A nanobody against a P-II nitrogen regulator, one mutant at a time

The surface this nanobody covers is made of two helical stretches and their adjoining loops, with charged, polar and nonpolar side chains close together. It belongs to the target, a P-II family nitrogen regulator from Cytophagaceae. All structures and binding effects described here are predictions, obtained by evaluating computer-built interfaces rather than by measurement.

Target sequence: MKRVEAIIRKTKFTEMQAALHEAGIDFMSYWEVRGVGKAVEERSYRGIVYDTSIIERIMVTFYCQDQFLDPAIKAILSSAKTGEIGDGKIFVSDVERAIKIRNGEEGTDALN

Starting nanobody sequence: EVQLVESGGGLVQAGGSLRLSCVASGIDVSKSYMAWYRQPPGNERDWVATIGKKRRLYADSVKGRFTVSRDNAKNTLYLQMNSLEPEDTATYYCWDKKSQIWGQGTLVTVSS

Structure prediction before any mutation:
């Protein structure tokens, strides 16, 4: 079982959600995030150089069985990519346990 | 009740082509998320291609050479495999998301 986190451009969320649904991912959580990245341009104000590269993005998180991972990654890449710097990143981690709160079902049964 | 039966595997020389079929019963192929996976000898099962309602997704290793499709009248999923390479040697499985059912597989052997 895997946890997938994707940091993506806000303008790509709807397309990525649709692509993930067709890749077998029906459930996800998302929220707005701000990140500090490389400076796009150095700026000065009253002789002080400032880093203005605060980046707004959407974090999307979902969990899937191992056989869904590769199609899910392909769905994200095909829908959220622009080819420009700042397209974001995908992080994948192992999940030791998944437990459905309603009835205590564990493992893959907890993912629905 | 749900059954998936793969066929069309066999021995083929490198550069050749095969078309695999997955005949489904108990599900409607036209409305299903379905996929092809393959298991090379002695290795784990790898994702090959996915067909959803609007999208087709391919693993990078097969993109441009393999095409997934369906024939709704025959309730059948296809995998057209062109420009076959020895590393394509595997047992190929079809899979249905809704039922979580795997077929029994069909062996493809690509000789140099």
């Amino acid at each position: 079982m895997k946890r997938v986190e994707a940091i993506i451009r806000k303008t790509k969320f709807t397309e990525m959600q649709a692509a993930l649904h067709e890749a077998g991912i029906d459930f996800m959580s998302y929220w707005e995030v701000r990140g500090v990245g490389k400076a796009v341009e150095e700026r000065s104000y009253r002789g002080i150089v400032y880093d203005t590269s605060i980046i707004e993005r959407i974090m999307v998180t979902f969990y899937c069985q191992d056989q869904f991972l590769d199609p899910a990654i392909k769905a994200i890449l095909s829908s959220a990519k622009t080819g420009e710097i700042g397209d974001g990143k995908i992080f994948v981690s192992d999940v030791e346990r998944a437990i459905k709160i309603r009835n205590g079902e564990e493992g893959t049964d907890a993912l629905n | 009740e749900v059954q998936l039966v793969e066929s069309g595997g066999g021995l083929v020389q490198a550069g050749g082509s095969l078309r695999l079929s997955c005949v489904a019963s108990g599900i409607d192929v036209s409305k299903s998320y379905m996929a092809w996976y393959r298991q090379p000898p002695g290795n784990e099962r790898d994702w090959v291609a996915t067909i959803g309602k609007k999208r087709r997704l391919y693993a990078d290793s097969v993109k441009g050479r393999f095409t997934v499709s369906r024939d709704n009248a025959k309730n059948t999923l296809y995998l057209q495999m062109n420009s076959l390479e020895p590393e394509d040697t595997a047992t190929y499985y079809c899979w249905d998301k809704k039922s979580q059912i795997w077929g029994q597989g069909t062996l493809v052997t690509v000789s140099s």

Residues are numbered sequentially along each chain, not by an antibody scheme. CDR1, CDR2 and CDR3 are the binder's variable loops, and the framework supports them. Each mutant is compared with the parent sequence, the best design so far, and replaces it only if predicted to be better.

1. Would you expect Trp95Met to destabilise the binder–target complex? Prediction: Yes, the complex is likely destabilised. In the parent sequence, Trp95 of CDR3 rests against the target's Phe68. The mutant has no reliable modelled pose, so its contacts are unknown. A thin, flexible methionine probably cannot replace the broad surface that tryptophan offers an aromatic neighbour.

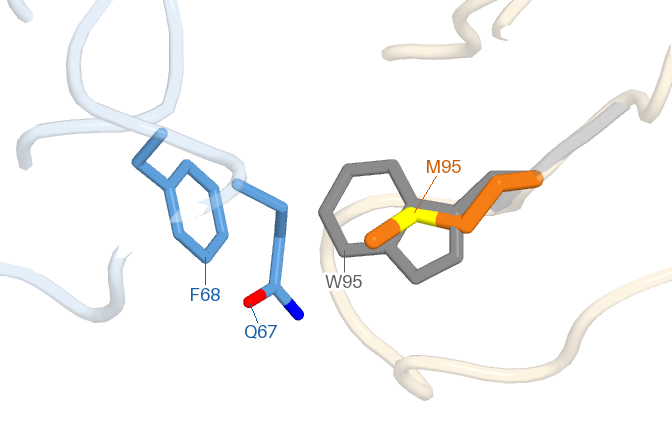
Trp95Met, laid onto the parent's pose near target Gln67 and Phe68, with the old side chain gray, the new one orange and target residues blue. These views use one predicted model apiece and draw its polar contacts as dashes; some don't hold up in repeat predictions, and the text doesn't count them.

2. Does the mutant with Tyr33Phe and Tyr58Ile enhance binding to the target? Prediction: No, it reduces binding. The binder's Tyr33, in CDR1, lies against target Glu22, while Tyr58, in CDR2, only grazes target Lys74. One substitution removes a hydroxyl and the other a whole aromatic ring. The mutant cannot be placed with confidence, and either change could be responsible.

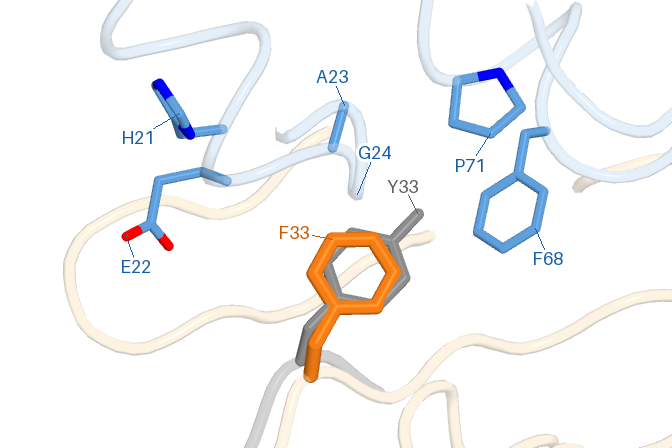
Tyr33Phe with target His21, Glu22, Ala23 and Gly24 among the residues shown.

3. Is Lys97Leu expected to increase the binder's affinity for the target? Prediction: No; a decrease is expected. Lys97 of CDR3 sits against the target's Gly24 and forms a salt bridge, a pairing of opposite charges, with its Asp26. No dependable pose emerges with leucine. In this parent, removing the lysine plausibly leaves Asp26 without a positive partner.

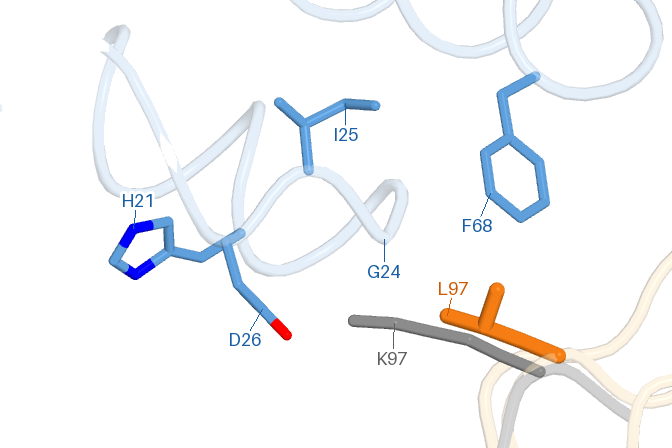
Lys97Leu near target Gly24, Asp26 and Phe68.

4. Would you expect Tyr33Glu together with Leu57Met to destabilise the complex? Prediction: Yes, it is likely destabilised. In the parent, Tyr33 touches target Glu22, and Leu57 of CDR2 covers target Lys74 and Ala75. The mutant's placement is uncertain. A glutamate so near Glu22 could be repelled, although this pair cannot separate that effect from the methionine's.

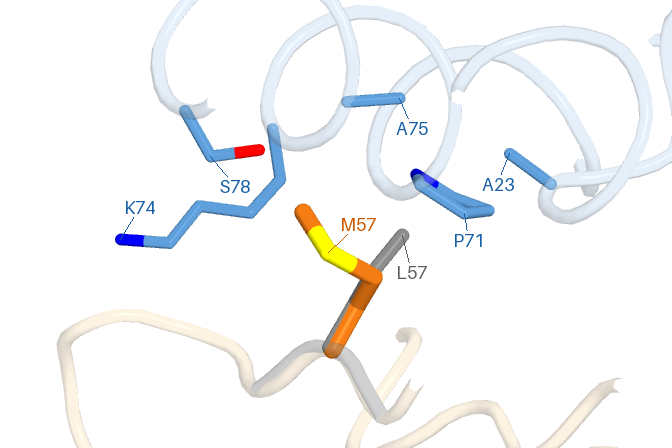
Leu57Met, laid onto the parent's pose near target Ala23, Lys74 and Ala75.

5. Does the Lys53Arg mutant enhance binding? Prediction: No, binding is essentially unaltered. Lys53 in CDR2 donates a hydrogen bond to the target's Glu22 from its backbone, whereas Arg53 makes only glancing contact with that residue. The positive charge is preserved, and the weaker contact has no evident cost. The parent stays.

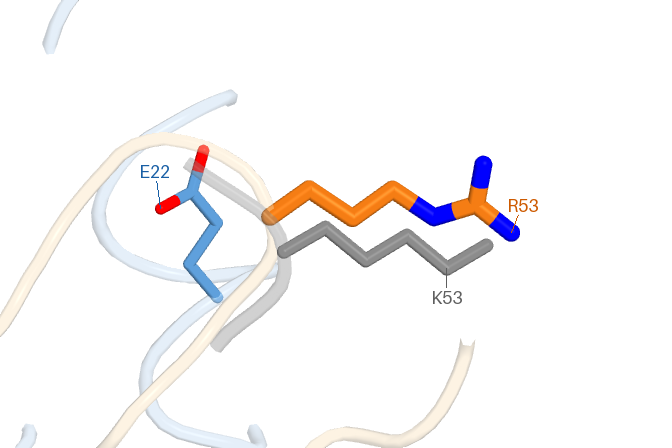
Lys53Arg beside target Glu22.

6. Is Tyr58His expected to increase affinity? Prediction: No; a decrease is expected. The binder's Tyr58 hardly reaches target Lys74, yet the histidine mutant yields no trustworthy pose. Direct contacts do not explain this result. The tyrosine may help support the shape of CDR2.

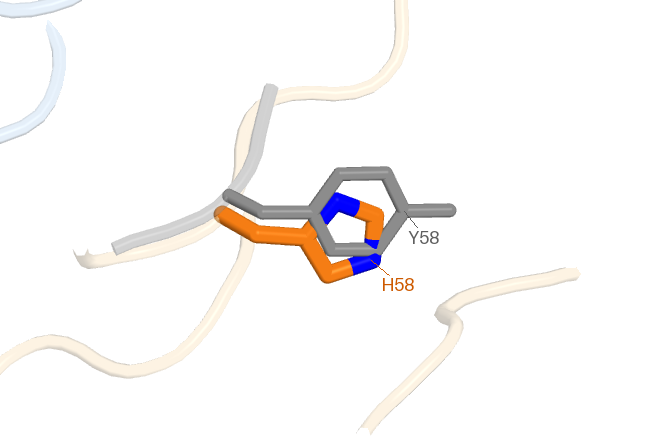
Tyr58His, with no target residue close enough to be drawn.

7. Would you expect Tyr33Met combined with Arg55Phe to destabilise the complex? Prediction: Yes, destabilisation is likely. Binder Tyr33 and Arg55 both lie against target Glu22. Arg55, in CDR2, also touches target Ala19 and hydrogen-bonds to Glu22 through its backbone. The mutant replaces both polar side chains with nonpolar ones and has no convincing pose, so the loss cannot be assigned to either alone.

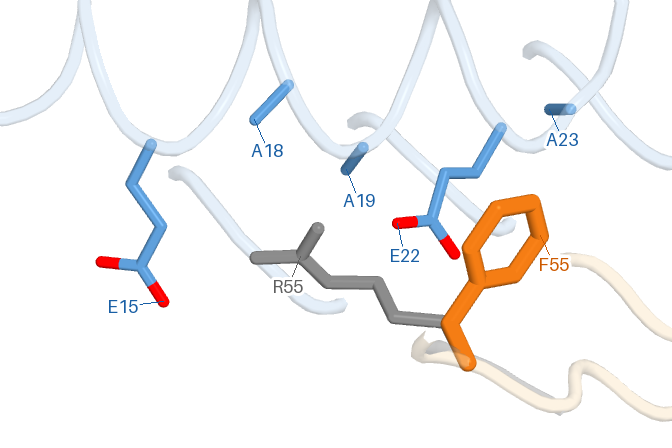
Arg55Phe, laid onto the parent's pose near target Ala19 and Glu22.

8. Does the mutant with Arg55Leu and Lys98Asp enhance binding? Prediction: Yes, it enhances binding. Leu55 keeps arginine's contacts with target Ala19 and Glu22, including the backbone hydrogen bond, suggesting that these need no positive charge. Position 98, in CDR3, has no lasting target contact as lysine or aspartate. Elsewhere, the binder's Lys63 is no longer close to the like-charged target Lys74, which may ease repulsion. The credit cannot be divided, and both substitutions enter the parent sequence.

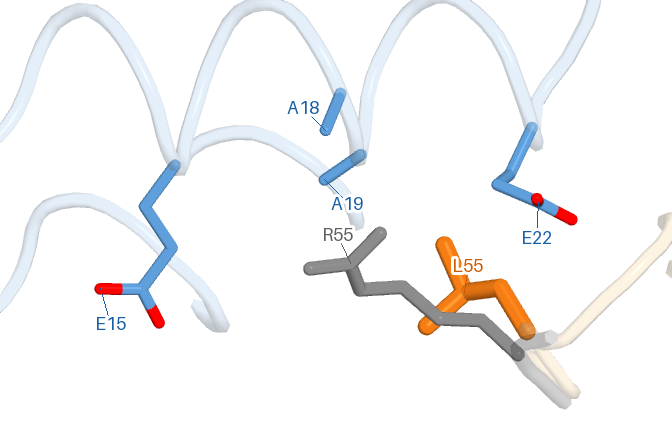
Arg55Leu near target Glu15, Ala18, Ala19 and Glu22.

9. Is Lys97Ile expected to increase affinity? Prediction: No; a large decrease is expected. Binder Lys97 still lies against target Gly24 and pairs with Asp26, and the isoleucine mutant cannot be positioned reliably. As with leucine, the likely cost is removing the only positive partner that this parent offers Asp26.

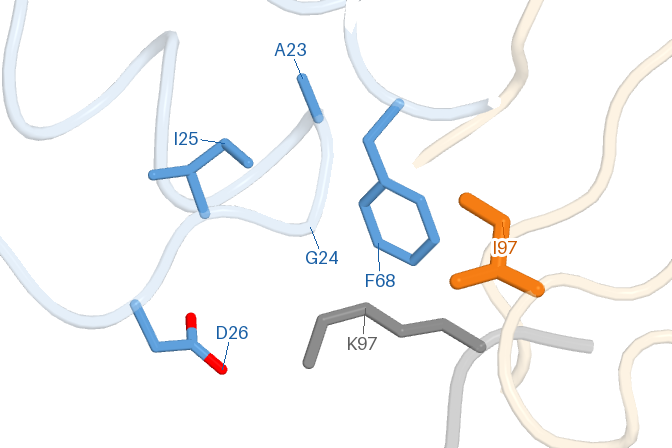
Lys97Ile near target Gly24, Asp26 and Phe68.

10. Would you expect Tyr33Arg to destabilise the complex? Prediction: No, the complex is likely stabilised, and by a large margin. In the current parent, Tyr33 hydrogen-bonds to target His21 and lies against His21 and Glu22. Arg33 keeps that packing, hydrogen-bonds to the His21 backbone and forms a salt bridge with target Asp26, which the binder's Lys97 gives up. Binder Tyr37 and Trp102 also gain contact with target Phe68, although binder Asp98 now sits near the like-charged Asp26. Arginine's long, positive side chain seems well suited to reaching both the helix end and the acidic loop. This mutant becomes the parent.

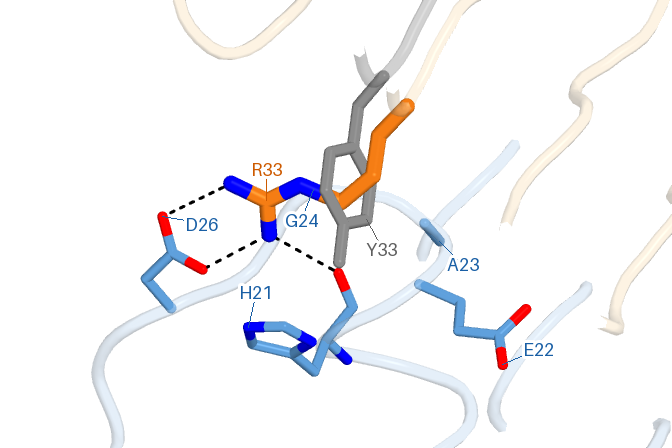
Tyr33Arg with target His21, Glu22 and Asp26.

11. Does the Lys53Leu mutant enhance binding? Prediction: No, binding is about the same. Leu53 makes the same backbone hydrogen bond to target Glu22 as lysine does. Since arginine was also tolerated, the side chain here appears to matter little. Lys53 is kept.

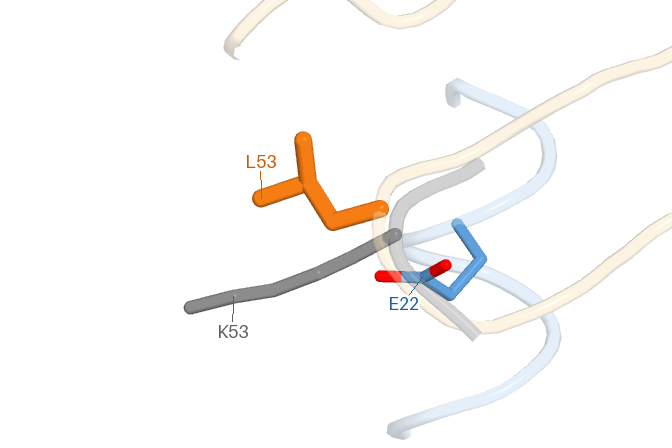
Lys53Leu beside target Glu22.

12. Is Asp28Ile expected to increase affinity? Prediction: No; no real change is expected. Neither aspartate nor isoleucine at this CDR1 position stays in touch with the target, which probably explains why so different a side chain is tolerated. The binder's Arg33 gains a hydrogen bond to target His21, but without a clear benefit, and the parent is unchanged.

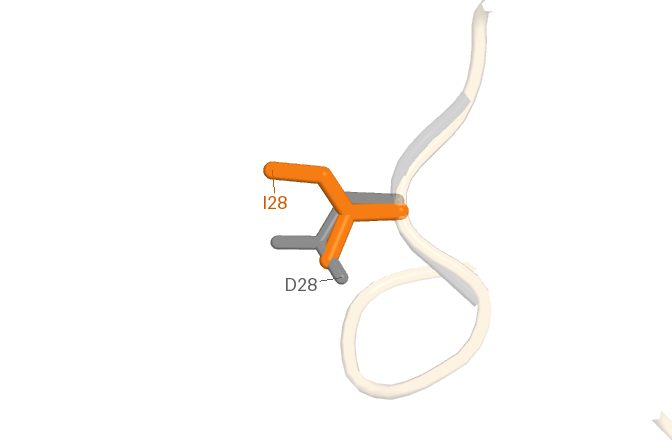
Asp28Ile, with no target residue within drawing range.

13. Would you expect Lys97Ile to destabilise the complex formed by the current parent? Prediction: No, the complex is likely stabilised. With binder Arg33 paired to target Asp26, Lys97 only rests on target Gly24. Ile97 keeps that contact and adds target Phe68, a good match for a branched hydrocarbon. Binder Trp95 gains contact with target Gln67, and binder Gln100 hydrogen-bonds to target Gln65, while Tyr37 and Trp102 leave Phe68. The substitution that was so costly in mutant 9 now helps, presumably because the lysine's charge is no longer needed. Ile97 joins the parent sequence.

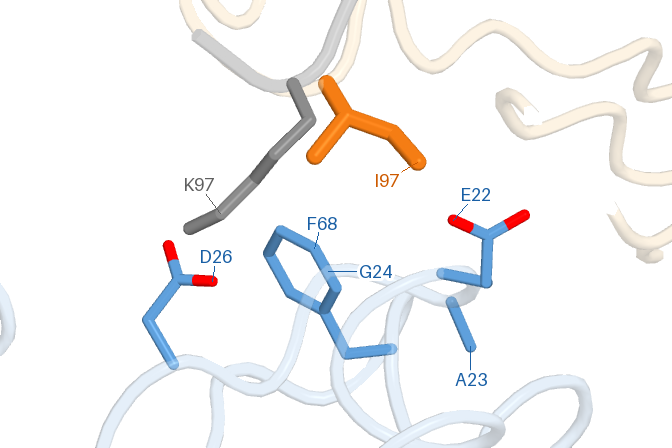
Lys97Ile with target Gly24, Asp26 and Phe68.

14. Does the Thr50His mutant enhance binding? Prediction: No, it reduces binding. Thr50 of CDR2 lightly brushes the target's Glu22, Ala23 and Pro71, whereas His50 presses against Ala23. Closer contact is not always useful: the larger, polar ring may crowd a space that threonine fits comfortably.

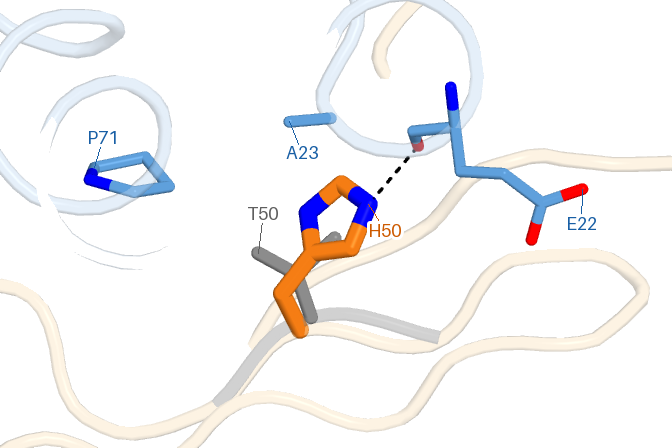
Thr50His among target Glu22, Ala23 and Pro71.

15. Is Leu57Met together with Ile97Val expected to increase affinity? Prediction: No; little change is expected. Met57 keeps leucine's contact with target Ala75 but trades Lys74 for Ala23. The shorter Val97 still reaches target Phe68 but loses Gly24. Both substitutions preserve nonpolar character, which may be why the pair is tolerated. Neither is carried forward.

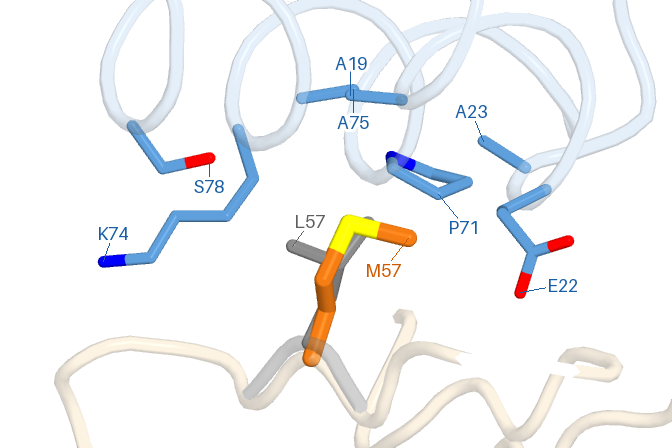
Leu57Met near target Ala23, Lys74 and Ala75.

16. Would you expect Leu57Met alone to destabilise the complex? Prediction: No, complex stability likely stays the same. Where Leu57 covers target Lys74 and Ala75, Met57 touches Glu22, Ala23 and Ala75, so a similar bulk seems to serve equally well. This hints that Tyr33Glu caused the loss in mutant 4, though the parent was different then. Leu57 remains.

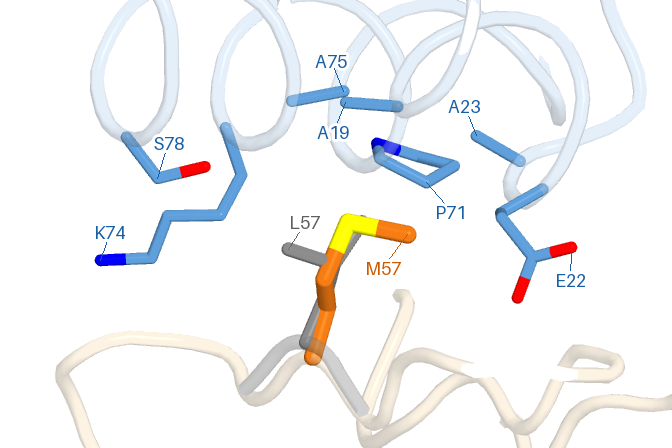
Leu57Met with target Glu22, Ala23, Lys74 and Ala75.

17. Does the Leu57Gly mutant enhance binding? Prediction: No, it reduces binding. Glycine has no side chain to cover target Lys74 and Ala75, and it makes no persistent contact in their place. Taken with the methionine result, this suggests that binder position 57 needs nonpolar bulk more than one exact shape.

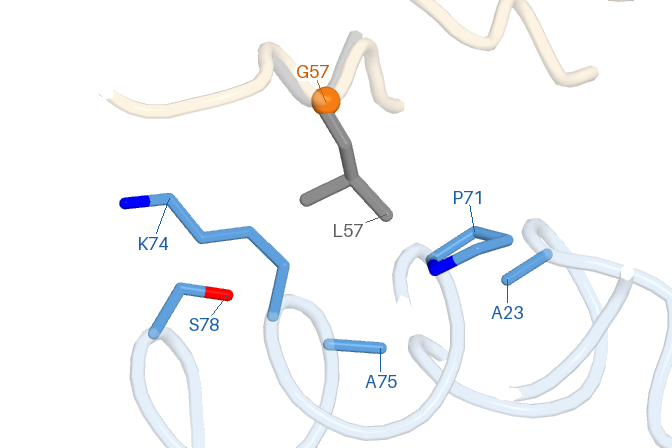
Leu57Gly near target Lys74 and Ala75.

18. Is Lys54Tyr expected to increase affinity? Prediction: No; no appreciable change is expected. Both residues at this CDR2 position hydrogen-bond to target Glu22 through the backbone. Tyrosine also lays its side chain against Glu22, but the extra contact brings no clear gain, perhaps because the backbone bond matters more. The parent keeps Lys54.

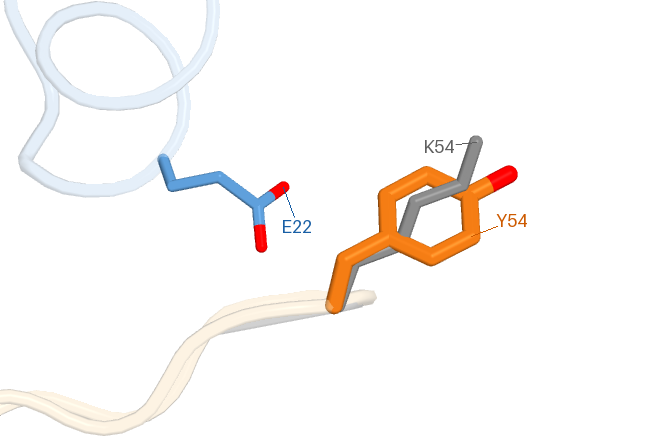
Lys54Tyr beside target Glu22.

19. Would you expect Arg33Ser combined with Lys54Tyr to destabilise the complex? Prediction: Yes, the complex is likely destabilised. Ser33 hydrogen-bonds to the backbone of target Glu22, but loses arginine's packing on that residue, its bond to the His21 backbone and its salt bridge with Asp26. Tyr54 behaves as before, and binder Ile97 shifts from target Gly24 to Ala23. Because Lys54Tyr alone is neutral in this parent, the loss points to Arg33Ser, which probably leaves Asp26 unpaired.

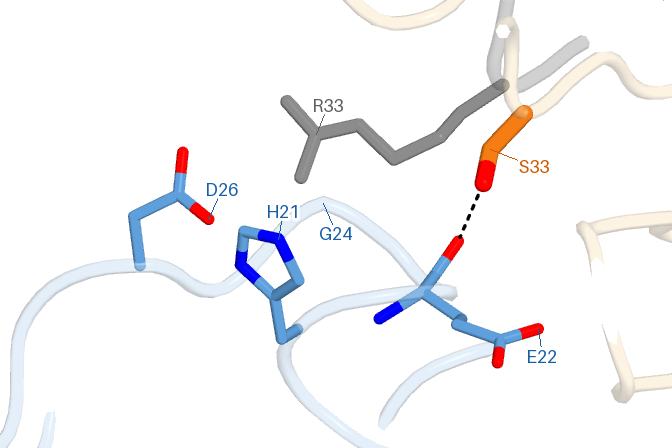
Arg33Ser with target His21, Glu22 and Asp26.

The best design overall is mutant 13, which carries Tyr33Arg, Arg55Leu, Lys97Ile and Lys98Asp. It is predicted to bind far better than the starting nanobody, and its interface is modelled with confidence.

Final nanobody sequence: EVQLVESGGGLVQAGGSLRLSCVASGIDVSKSRMAWYRQPPGNERDWVATIGKKLRLYADSVKGRFTVSRDNAKNTLYLQMNSLEPEDTATYYCWDIDSQIWGQGTLVTVSS

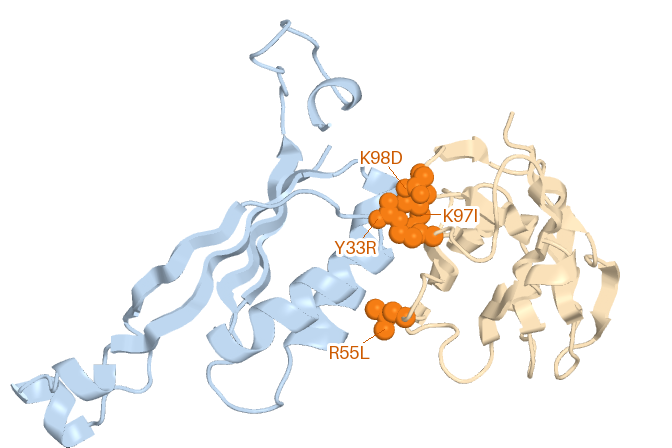
The whole final complex, with the target pale blue, the binder pale orange and the side chains that differ from the start as orange spheres.

What does this target want from a binder? Above all, the predictions favor a positive partner for target Asp26, best supplied here by arginine at binder position 33, which also engages target His21 and Glu22. With that in place, they favor a branched nonpolar residue at binder position 97, alongside Trp95, against target Phe68. Binder position 57 suits leucine or methionine over target Ala75. Binder positions 53 to 55 meet target Glu22 through their backbone and allow some variety, with leucine at 55 favored only as tested with Asp98.

The modelled interface also uses binder framework residues that were never varied: Tyr37 at target Gln67, Trp47 over target Asp70, Pro71 and Lys74, and Asp60 paired with that lysine. Gln100 in CDR3 adds hydrogen bonds to target Gln65 and Gln67.

The predictions argue against methionine at binder position 95, glycine at 57, and histidine at 50 or 58. Most of all, they argue against removing the charge that pairs with target Asp26 before another residue can take its place.